A tryptophan on a helix, with methionine and isoleucine side chains nearby, marks the binding site on this bacterial acetyltransferase. The binder is a 125-residue nanobody. All structures and binding effects described here are computed, and none is measured.

Target sequence: MYLKHTTSSDLIEILNIKELIDPSRGSITGRSHVGEEMQEPASFQKRELIFPSGEMLPQCWIDPDYKKKM

Starting nanobody: EVQLVESGGGVVQPGGSLRLSCAASGFTSSYSMDYWYRQAAGIERELIAAIIFGRYTWYVDSVKGRFTISRDNSENTMYLQMNSLRAEDTGLYYCAREELVLRGGRYVRVDGISWGQGTLVTVSS

Here is the predicted structure of the unmutated complex.
């Protein structure tokens, strides 16, 4: 699964999807893909990630208090 | 109540293929997260594949390139195509689903994760 890093426009390979969907985690472990070369795994802030389509991540993946803001 | 029913498990030789199905019944949503887990004997249940909103797929490294998760146009049935099967793929395969609903302009989880009963896959050498 790949998400787009908004600041670099790089694709970030999601290495652990459980981190991504857990609202208590502000960041994920991913691997940046620059051209054909894979980078070392790094931490990426969820607020800097979007779907490749341009859609934002669901708030229930980012904000542990999302139910309180409904 | 959402119910999930797996099918398609069986006995297959190494290098063979199987296609698992997960039929959802009851209330369903366009915005769901759908999963395949597997459990080998003596091991905790492992998440192996996910399809998010019927579009974005994720795989654990051990199945990448061999397994393909998909969902049909009705979004009521999810599939796992398993190719190049190995003995270590033997286990119970479970489908699971989390549904999101729109509340106050935001997508939120409803009622946690729903589980299927499991379908047995045996890869005998």
């Amino acid at each position: 699964m790949y998400l787009k890093h908004t600041t670099s426009s790089d694709l970030i390979e999601i290495l652990n999807i459980k981190e991504l969907i857990d609202p208590s985690r502000g960041s994920i472990t991913g691997r940046s893909h620059v051209g054909e070369e894979m980078q070392e795994p790094a931490s990426f802030q969820k607020r800097e990630l979007i779907f490749p389509s341009g859609e934002m991540l669901p708030q229930c993946w980012i904000d542990p208090d999302y139910k309180k803001k409904m | 109540e959402v119910q999930l029913v797996e099918s398609g498990g069986g006995v297959v030789q190494p290098g063979g293929s199987l296609r698992l199905s997960c039929a959802a019944s009851g209330f369903t949503s366009s915005y769901s997260m759908d999963y395949w887990y597997r459990q080998a004997a003596g091991i905790e249940r492992e998440l192996i594949a996910a399809i998010i909103f019927g579009r974005y797929t994720w795989y654990v490294d051990s199945v990448k390139g061999r397994f393909t998760i998909s969902r049909d146009n009705s979004e009521n049935t999810m599939y796992l195509q398993m190719n190049s099967l190995r003995a270590e793929d033997t286990g119970l395969y479970y489908c699971a689903r989390e549904e999101l609903v729109l509340r106050g302009g935001r997508y939120v989880r409803v009622d946690g994760i729903s589980w299927g009963q499991g379908t047995l896959v045996t890869v005998s050498s």

Numbering runs sequentially along each chain, not by an antibody scheme. Each mutant changes the current lead, meaning the best nanobody so far.

## Mutant 1

In CDR3, Arg103 rests against target Met70, while Tyr107 grazes target Cys60 and Tyr66. After Arg103Leu and Tyr107Lys, does the nanobody bind more or less avidly?

Prediction: Less avidly, it seems. No reliable pose emerges, and neither change can be blamed alone.

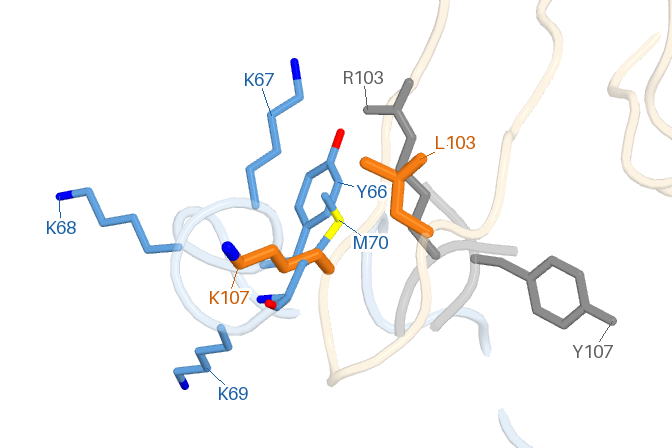
Arg103Leu and Tyr107Lys are overlaid on the earlier pose, with old side chains gray, new ones orange and target Tyr66 through Met70 blue. Here and below, any dashes link polar atoms that lie close in one sampled model; the description keeps to bonds found in a majority of the models.

## Mutant 2

Phe53 of CDR2 lies against target Phe51 and Pro58. True or false: Phe53Ser would cost the nanobody some binding.

Prediction: True, binding is lost. The pose is uncertain, but small, polar serine probably cannot cover these two nonpolar rings.

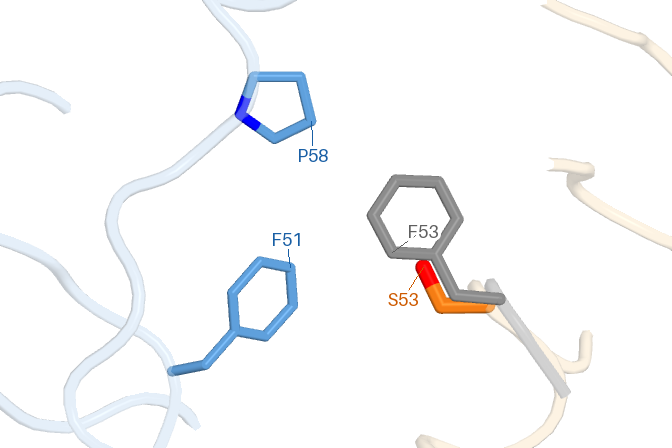
Phe53Ser is overlaid beside target Phe51 and Pro58.

## Mutant 3

Trp58 of CDR2 touches target Met1 and Ile17 and hydrogen-bonds to the target backbone at Ile14. Does Trp58Val sacrifice binding strength?

Prediction: Yes, strength is sacrificed. Valine's contacts are unresolved, though it likely offers too little surface to replace a broad ring.

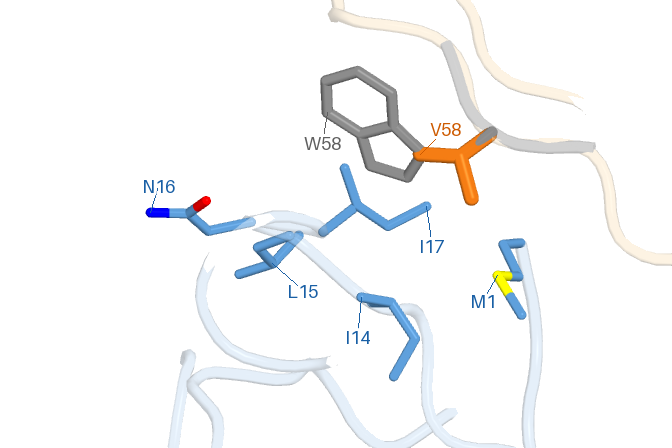
Trp58Val is overlaid near target Met1, Ile14 and Ile17.

## Mutant 4

Thr57 of CDR2 shares a backbone-to-backbone hydrogen bond with target Met1, and Leu100 of CDR3 meets target Cys60. Would the mutant with Thr57Val and Leu100Thr be preferred over the current lead?

Prediction: No, the lead binds better. Without a dependable pose, the cause stays open.

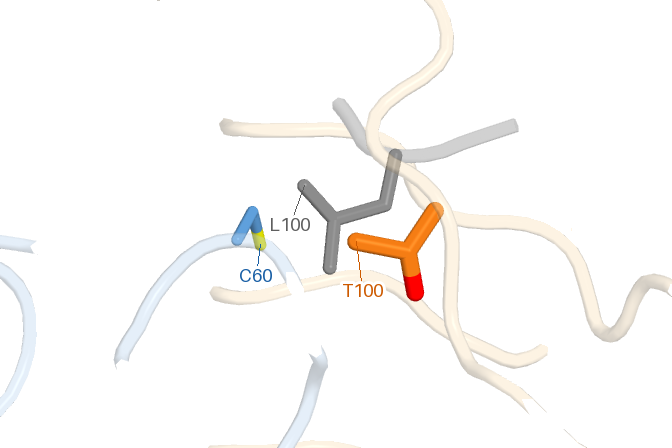
Leu100Thr appears beside target Cys60.

## Mutant 5

Phe53 covers target Phe51 and Pro58, while Glu98 of CDR3 just reaches target Ile21. After Phe53Ile and Glu98Phe, does the nanobody bind more or less avidly?

Prediction: Far less avidly, it seems. The complex is poorly defined. Losing one ring, crowding in another, or both could be responsible.

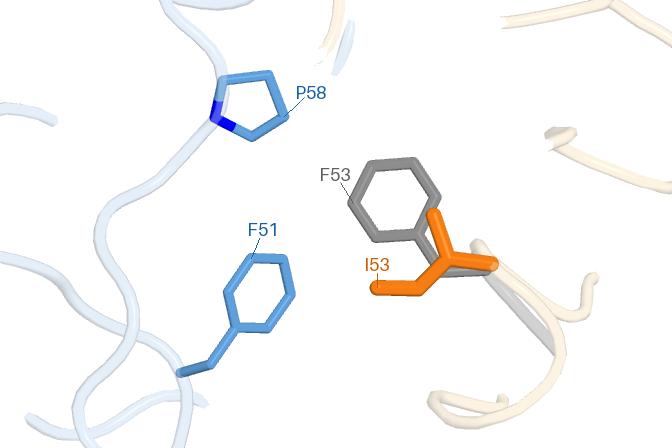
Phe53Ile is overlaid next to target Phe51 and Pro58.

## Mutant 6

Ile52 of CDR2 nestles among target Met1, Ile17 and Trp61, and Leu100 touches target Cys60. True or false: Ile52Leu with Leu100His would cost some binding.

Prediction: True, much binding is lost. No trustworthy pose results. Altered branching at 52 or added polarity at 100 may spoil a nonpolar fit.

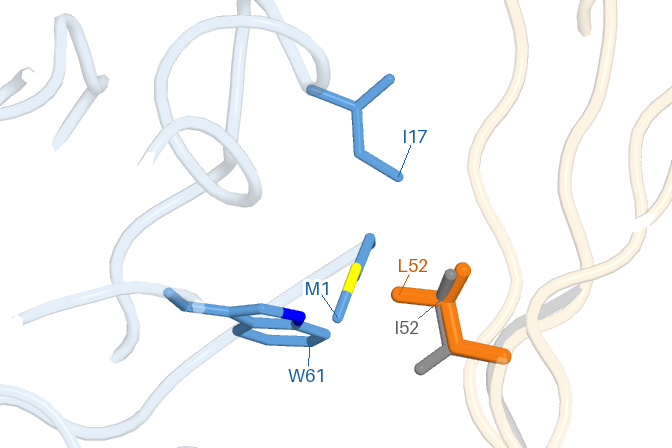
Ile52Leu is overlaid among target Met1, Ile17 and Trp61.

## Mutant 7

Tyr56 of CDR2 leans on target Met1 and Phe51 and hydrogen-bonds to target Ser53. Does Tyr56Arg sacrifice binding strength?

Prediction: Yes, a great deal. Arginine cannot be placed reliably, but a flexible, charged chain probably suits this largely nonpolar patch poorly.

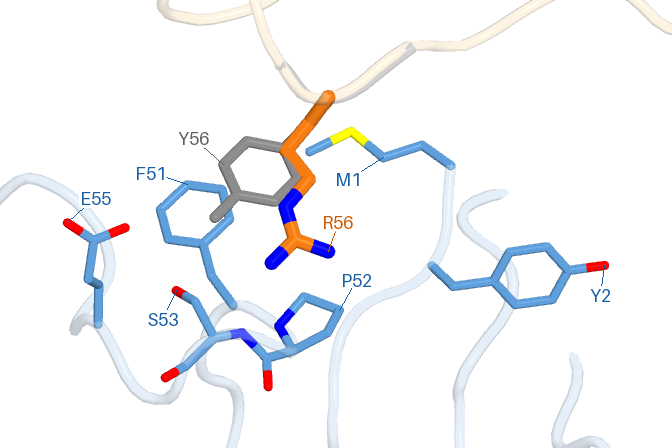
Tyr56Arg is overlaid near target Met1, Phe51 and Ser53.

## Mutant 8

Trp58 spans target Met1 and Ile17 and bonds to target Ile14's backbone. Would the Trp58Met mutant be preferred over the current lead?

Prediction: No, the lead binds better. The new contacts are uncertain, but hydrophobic character alone seems not to replace a flat ring.

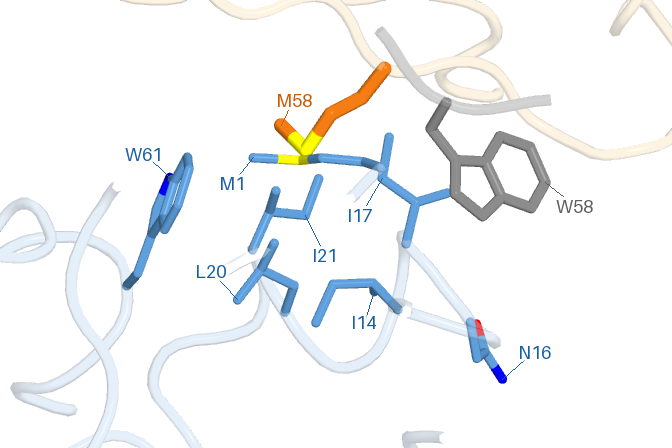
Trp58Met appears with target Met1, Ile17 and Trp61.

## Mutant 9

Tyr56 contacts target Met1, Phe51 and Ser53. After Tyr56Leu, does the nanobody bind more or less avidly?

Prediction: Less avidly, it seems. The pose is unsettled. Leucine lacks both the aromatic face and the hydroxyl, which may explain the loss.

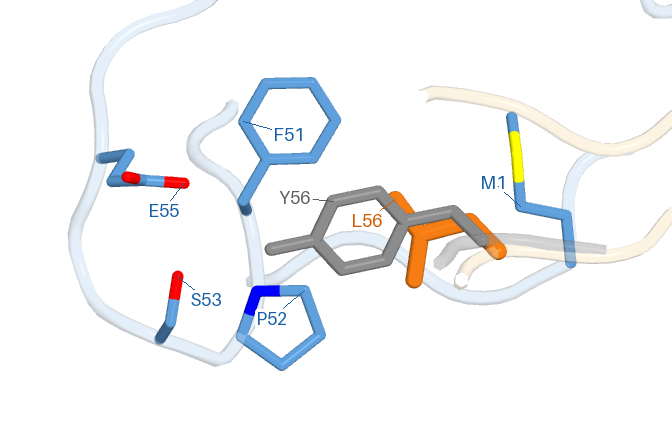
Tyr56Leu appears with target Met1, Phe51 and Ser53.

## Mutant 10

Trp58 offers a ring to target Met1 and Ile17 and a hydrogen bond to target Ile14. True or false: Trp58Tyr would cost some binding.

Prediction: False; binding is retained at about the same level. Tyrosine keeps both nonpolar contacts without the hydrogen bond, suggesting that the ring matters more. Elsewhere, nanobody Leu100 gains contact with target Pro58, and nanobody Arg55 loses its salt bridge to target Glu55. The starting design remains the lead.

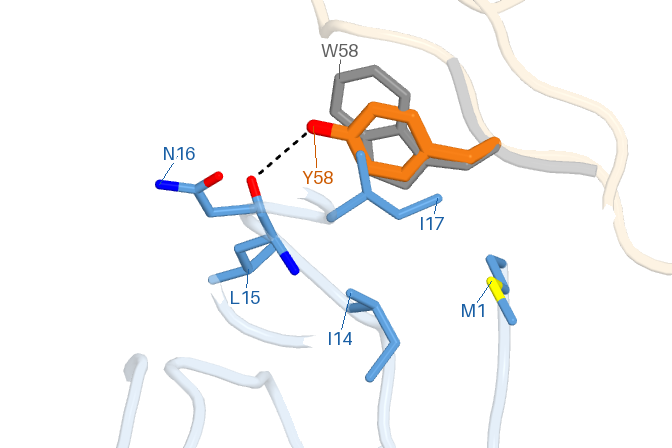
Trp58Tyr appears with target Met1, Ile14 and Ile17.

## Mutant 11

Phe53 meets target Phe51 and Pro58, and Leu100 meets target Cys60. Does Phe53His with Leu100Asn sacrifice binding strength?

Prediction: Yes, strength is sacrificed. No clear pose emerges. Both changes put polar groups at nonpolar contacts, so either could hurt.

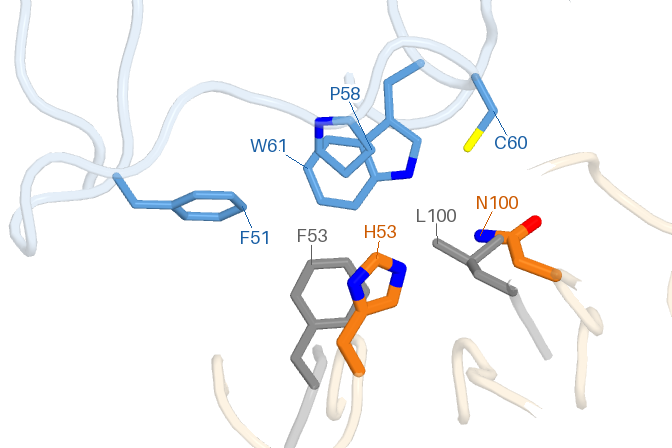
Phe53His and Leu100Asn appear with target Phe51, Pro58 and Cys60.

## Mutant 12

Ala50 of CDR2 brushes target Ile17, and Val108 of CDR3 sits against target Tyr66 and Met70. Would the mutant with Ala50Glu and Val108Ile be preferred over the current lead?

Prediction: No, the lead binds far better. With no reliable pose, a buried charge at 50 and crowding at 108 both remain possible causes.

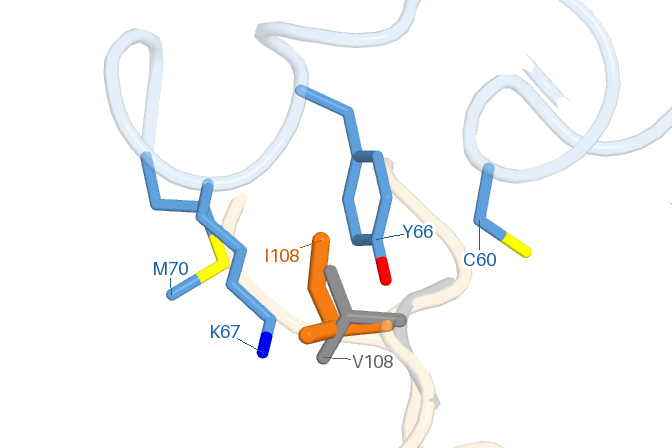
Val108Ile is overlaid beside target Tyr66 and Met70.

## Mutant 13

Tyr56 lies on target Met1 and Phe51 and bonds to target Ser53. After Tyr56Trp, does the nanobody bind more or less avidly?

Prediction: More avidly, it seems, and this becomes the current lead. Tryptophan gives up the hydrogen bond but spreads across target Met1, Phe51, Pro52 and Ser53. Since arginine and leucine both fare worse than tyrosine, broad aromatic coverage is the likely advantage.

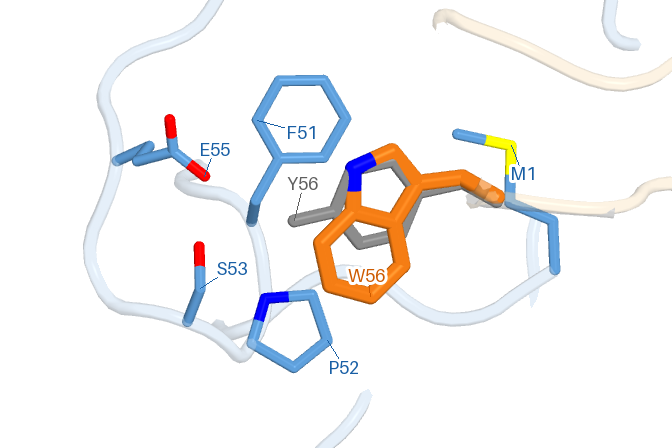
Tyr56Trp appears with target Met1, Phe51, Pro52 and Ser53.

## Mutant 14

In the current lead's CDR3, Arg103 holds no lasting target contact, and Arg106 skims target Gln59 and Lys69. True or false: Arg103Val with Arg106Leu would cost some binding.

Prediction: False; it gains binding, and both changes carry forward. Val103 settles against target Met70 and Leu106 against target Gln59, while nanobody Trp58 adds contact with target Leu15. Closer packing or less positive charge near target Lys69 may help, but neither change is tested alone.

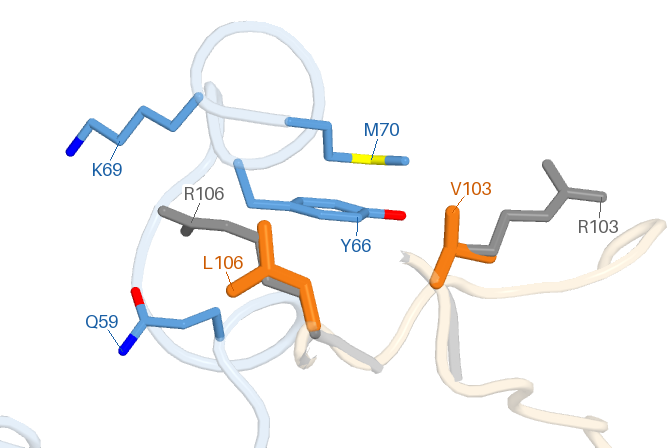
Arg103Val and Arg106Leu appear with target Gln59, Lys69 and Met70.

## Mutant 15

Met33 of CDR1 presses against target Trp61. Does Met33Phe sacrifice binding strength?

Prediction: Yes, severely. The pose is uncertain, but a rigid ring may not fit where methionine can bend around the tryptophan.

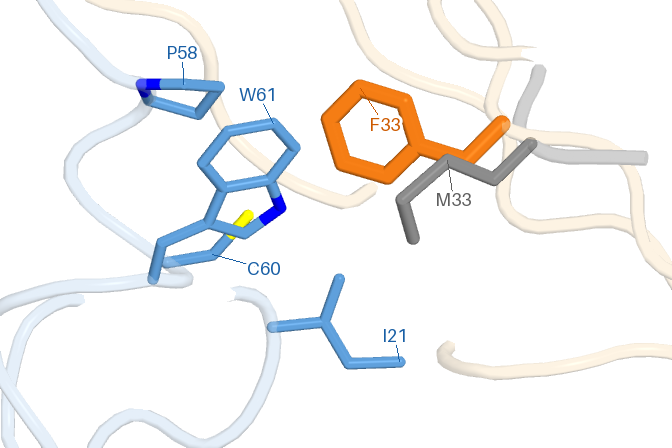
Met33Phe appears with target Ile21, Cys60 and Trp61.

## Mutant 16

Trp58 now touches target Met1, Ile14, Leu15 and Ile17, still bonding to the Ile14 backbone, and Leu106 touches target Gln59. Would the mutant with Trp58Tyr and Leu106Glu be preferred over the current lead?

Prediction: Yes, it binds better and becomes the lead. Tyr58 contacts target Met1, Asn16 and Ile17 and hydrogen-bonds to target Leu15's backbone. Glu106 stays against target Gln59 and adds a hydrogen bond to its backbone. Trp58Tyr alone is neutral in mutant 10, which hints at a role for Glu106, but that background differs.

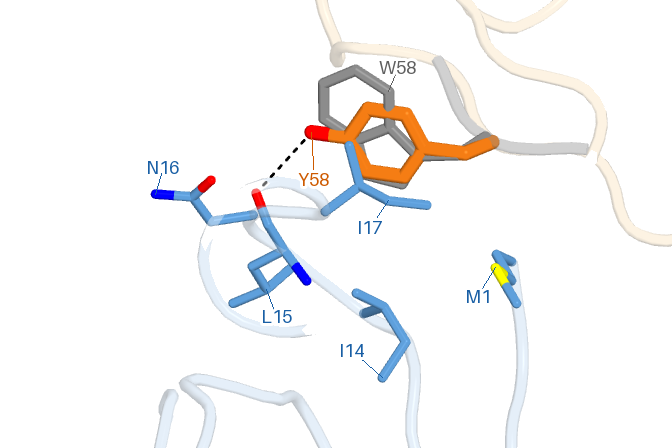
Trp58Tyr appears with target Met1, Leu15, Asn16 and Ile17.

## Mutant 17

Glu106 lies along target Gln59 and bonds to its backbone. After Glu106Thr, does the nanobody bind more or less avidly?

Prediction: Far less avidly, it seems. Its contacts are unresolved, but short, branched threonine may not reach target Gln59 as leucine and glutamate do.

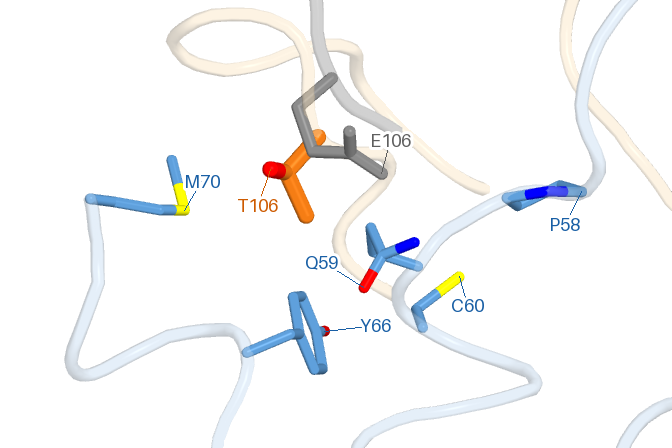
Glu106Thr is overlaid near target Pro58, Gln59 and Cys60.

## Mutant 18

Arg109 of CDR3 hydrogen-bonds to target Ile21's backbone, touches target Cys60, and bonds through its own backbone to target Tyr66. True or false: Arg109Ile would cost some binding.

Prediction: True, much binding is lost. Ile109 keeps only the Cys60 contact. Nanobody Leu100 also lets go of target Cys60, and nanobody Glu106 of target Gln59, suggesting that arginine braces the wider loop.

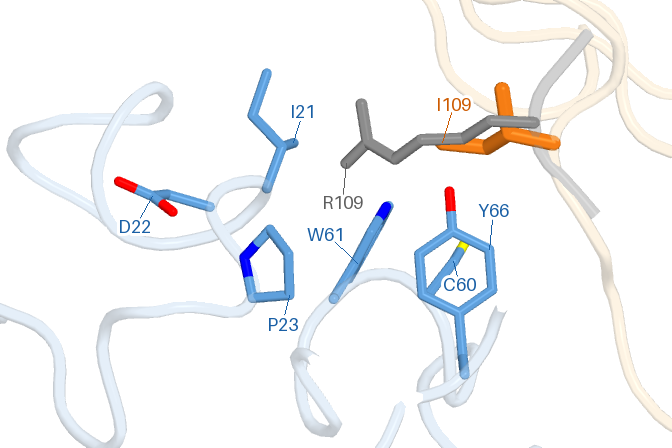
Arg109Ile appears with target Ile21, Cys60 and Tyr66.

## What the target wants

The best design overall is mutant 16, carrying Tyr56Trp, Trp58Tyr, Arg103Val and Arg106Glu relative to the start. It is predicted to bind far better than the start, with moderate confidence in the modelled interface.

Final sequence: EVQLVESGGGVVQPGGSLRLSCAASGFTSSYSMDYWYRQAAGIERELIAAIIFGRWTYYVDSVKGRFTISRDNSENTMYLQMNSLRAEDTGLYYCAREELVLVGGEYVRVDGISWGQGTLVTVSS

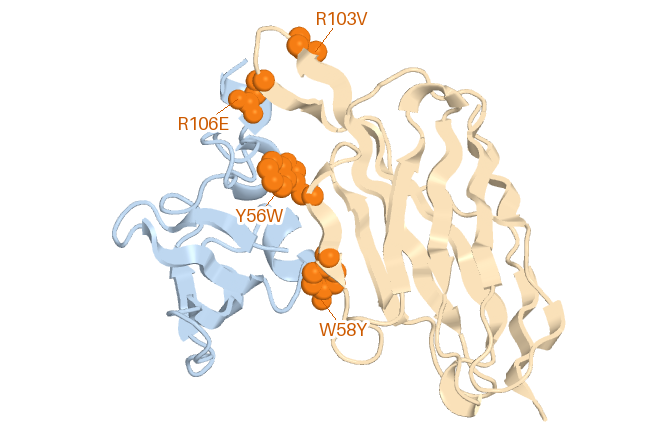
The whole complex shows the target pale blue and the nanobody pale orange, with changed side chains as orange spheres.

The predictions favor a hydrophobic, aromatic CDR2. Nanobody Ile52 fits among target Met1, Ile17 and Trp61, Phe53 covers target Phe51 and Pro58, and Trp56 spreads over target Met1 and Phe51 through Ser53. Position 58 suits tyrosine or tryptophan, while CDR1 position 33 prefers flexible methionine to phenylalanine.

In CDR3, they favor Glu106 and Arg109 for hydrogen bonds to the target backbone. Nonpolar Leu100 meets target Cys60, and Val103 and Val108 meet target Met70, though these three nanobody positions are varied only in paired changes.

They disfavor nonaromatic side chains at 53, 56 and 58, a rigid phenyl ring at 33, short threonine at 106, and trading the hydrogen-bonding arginine at 109 for nonpolar isoleucine.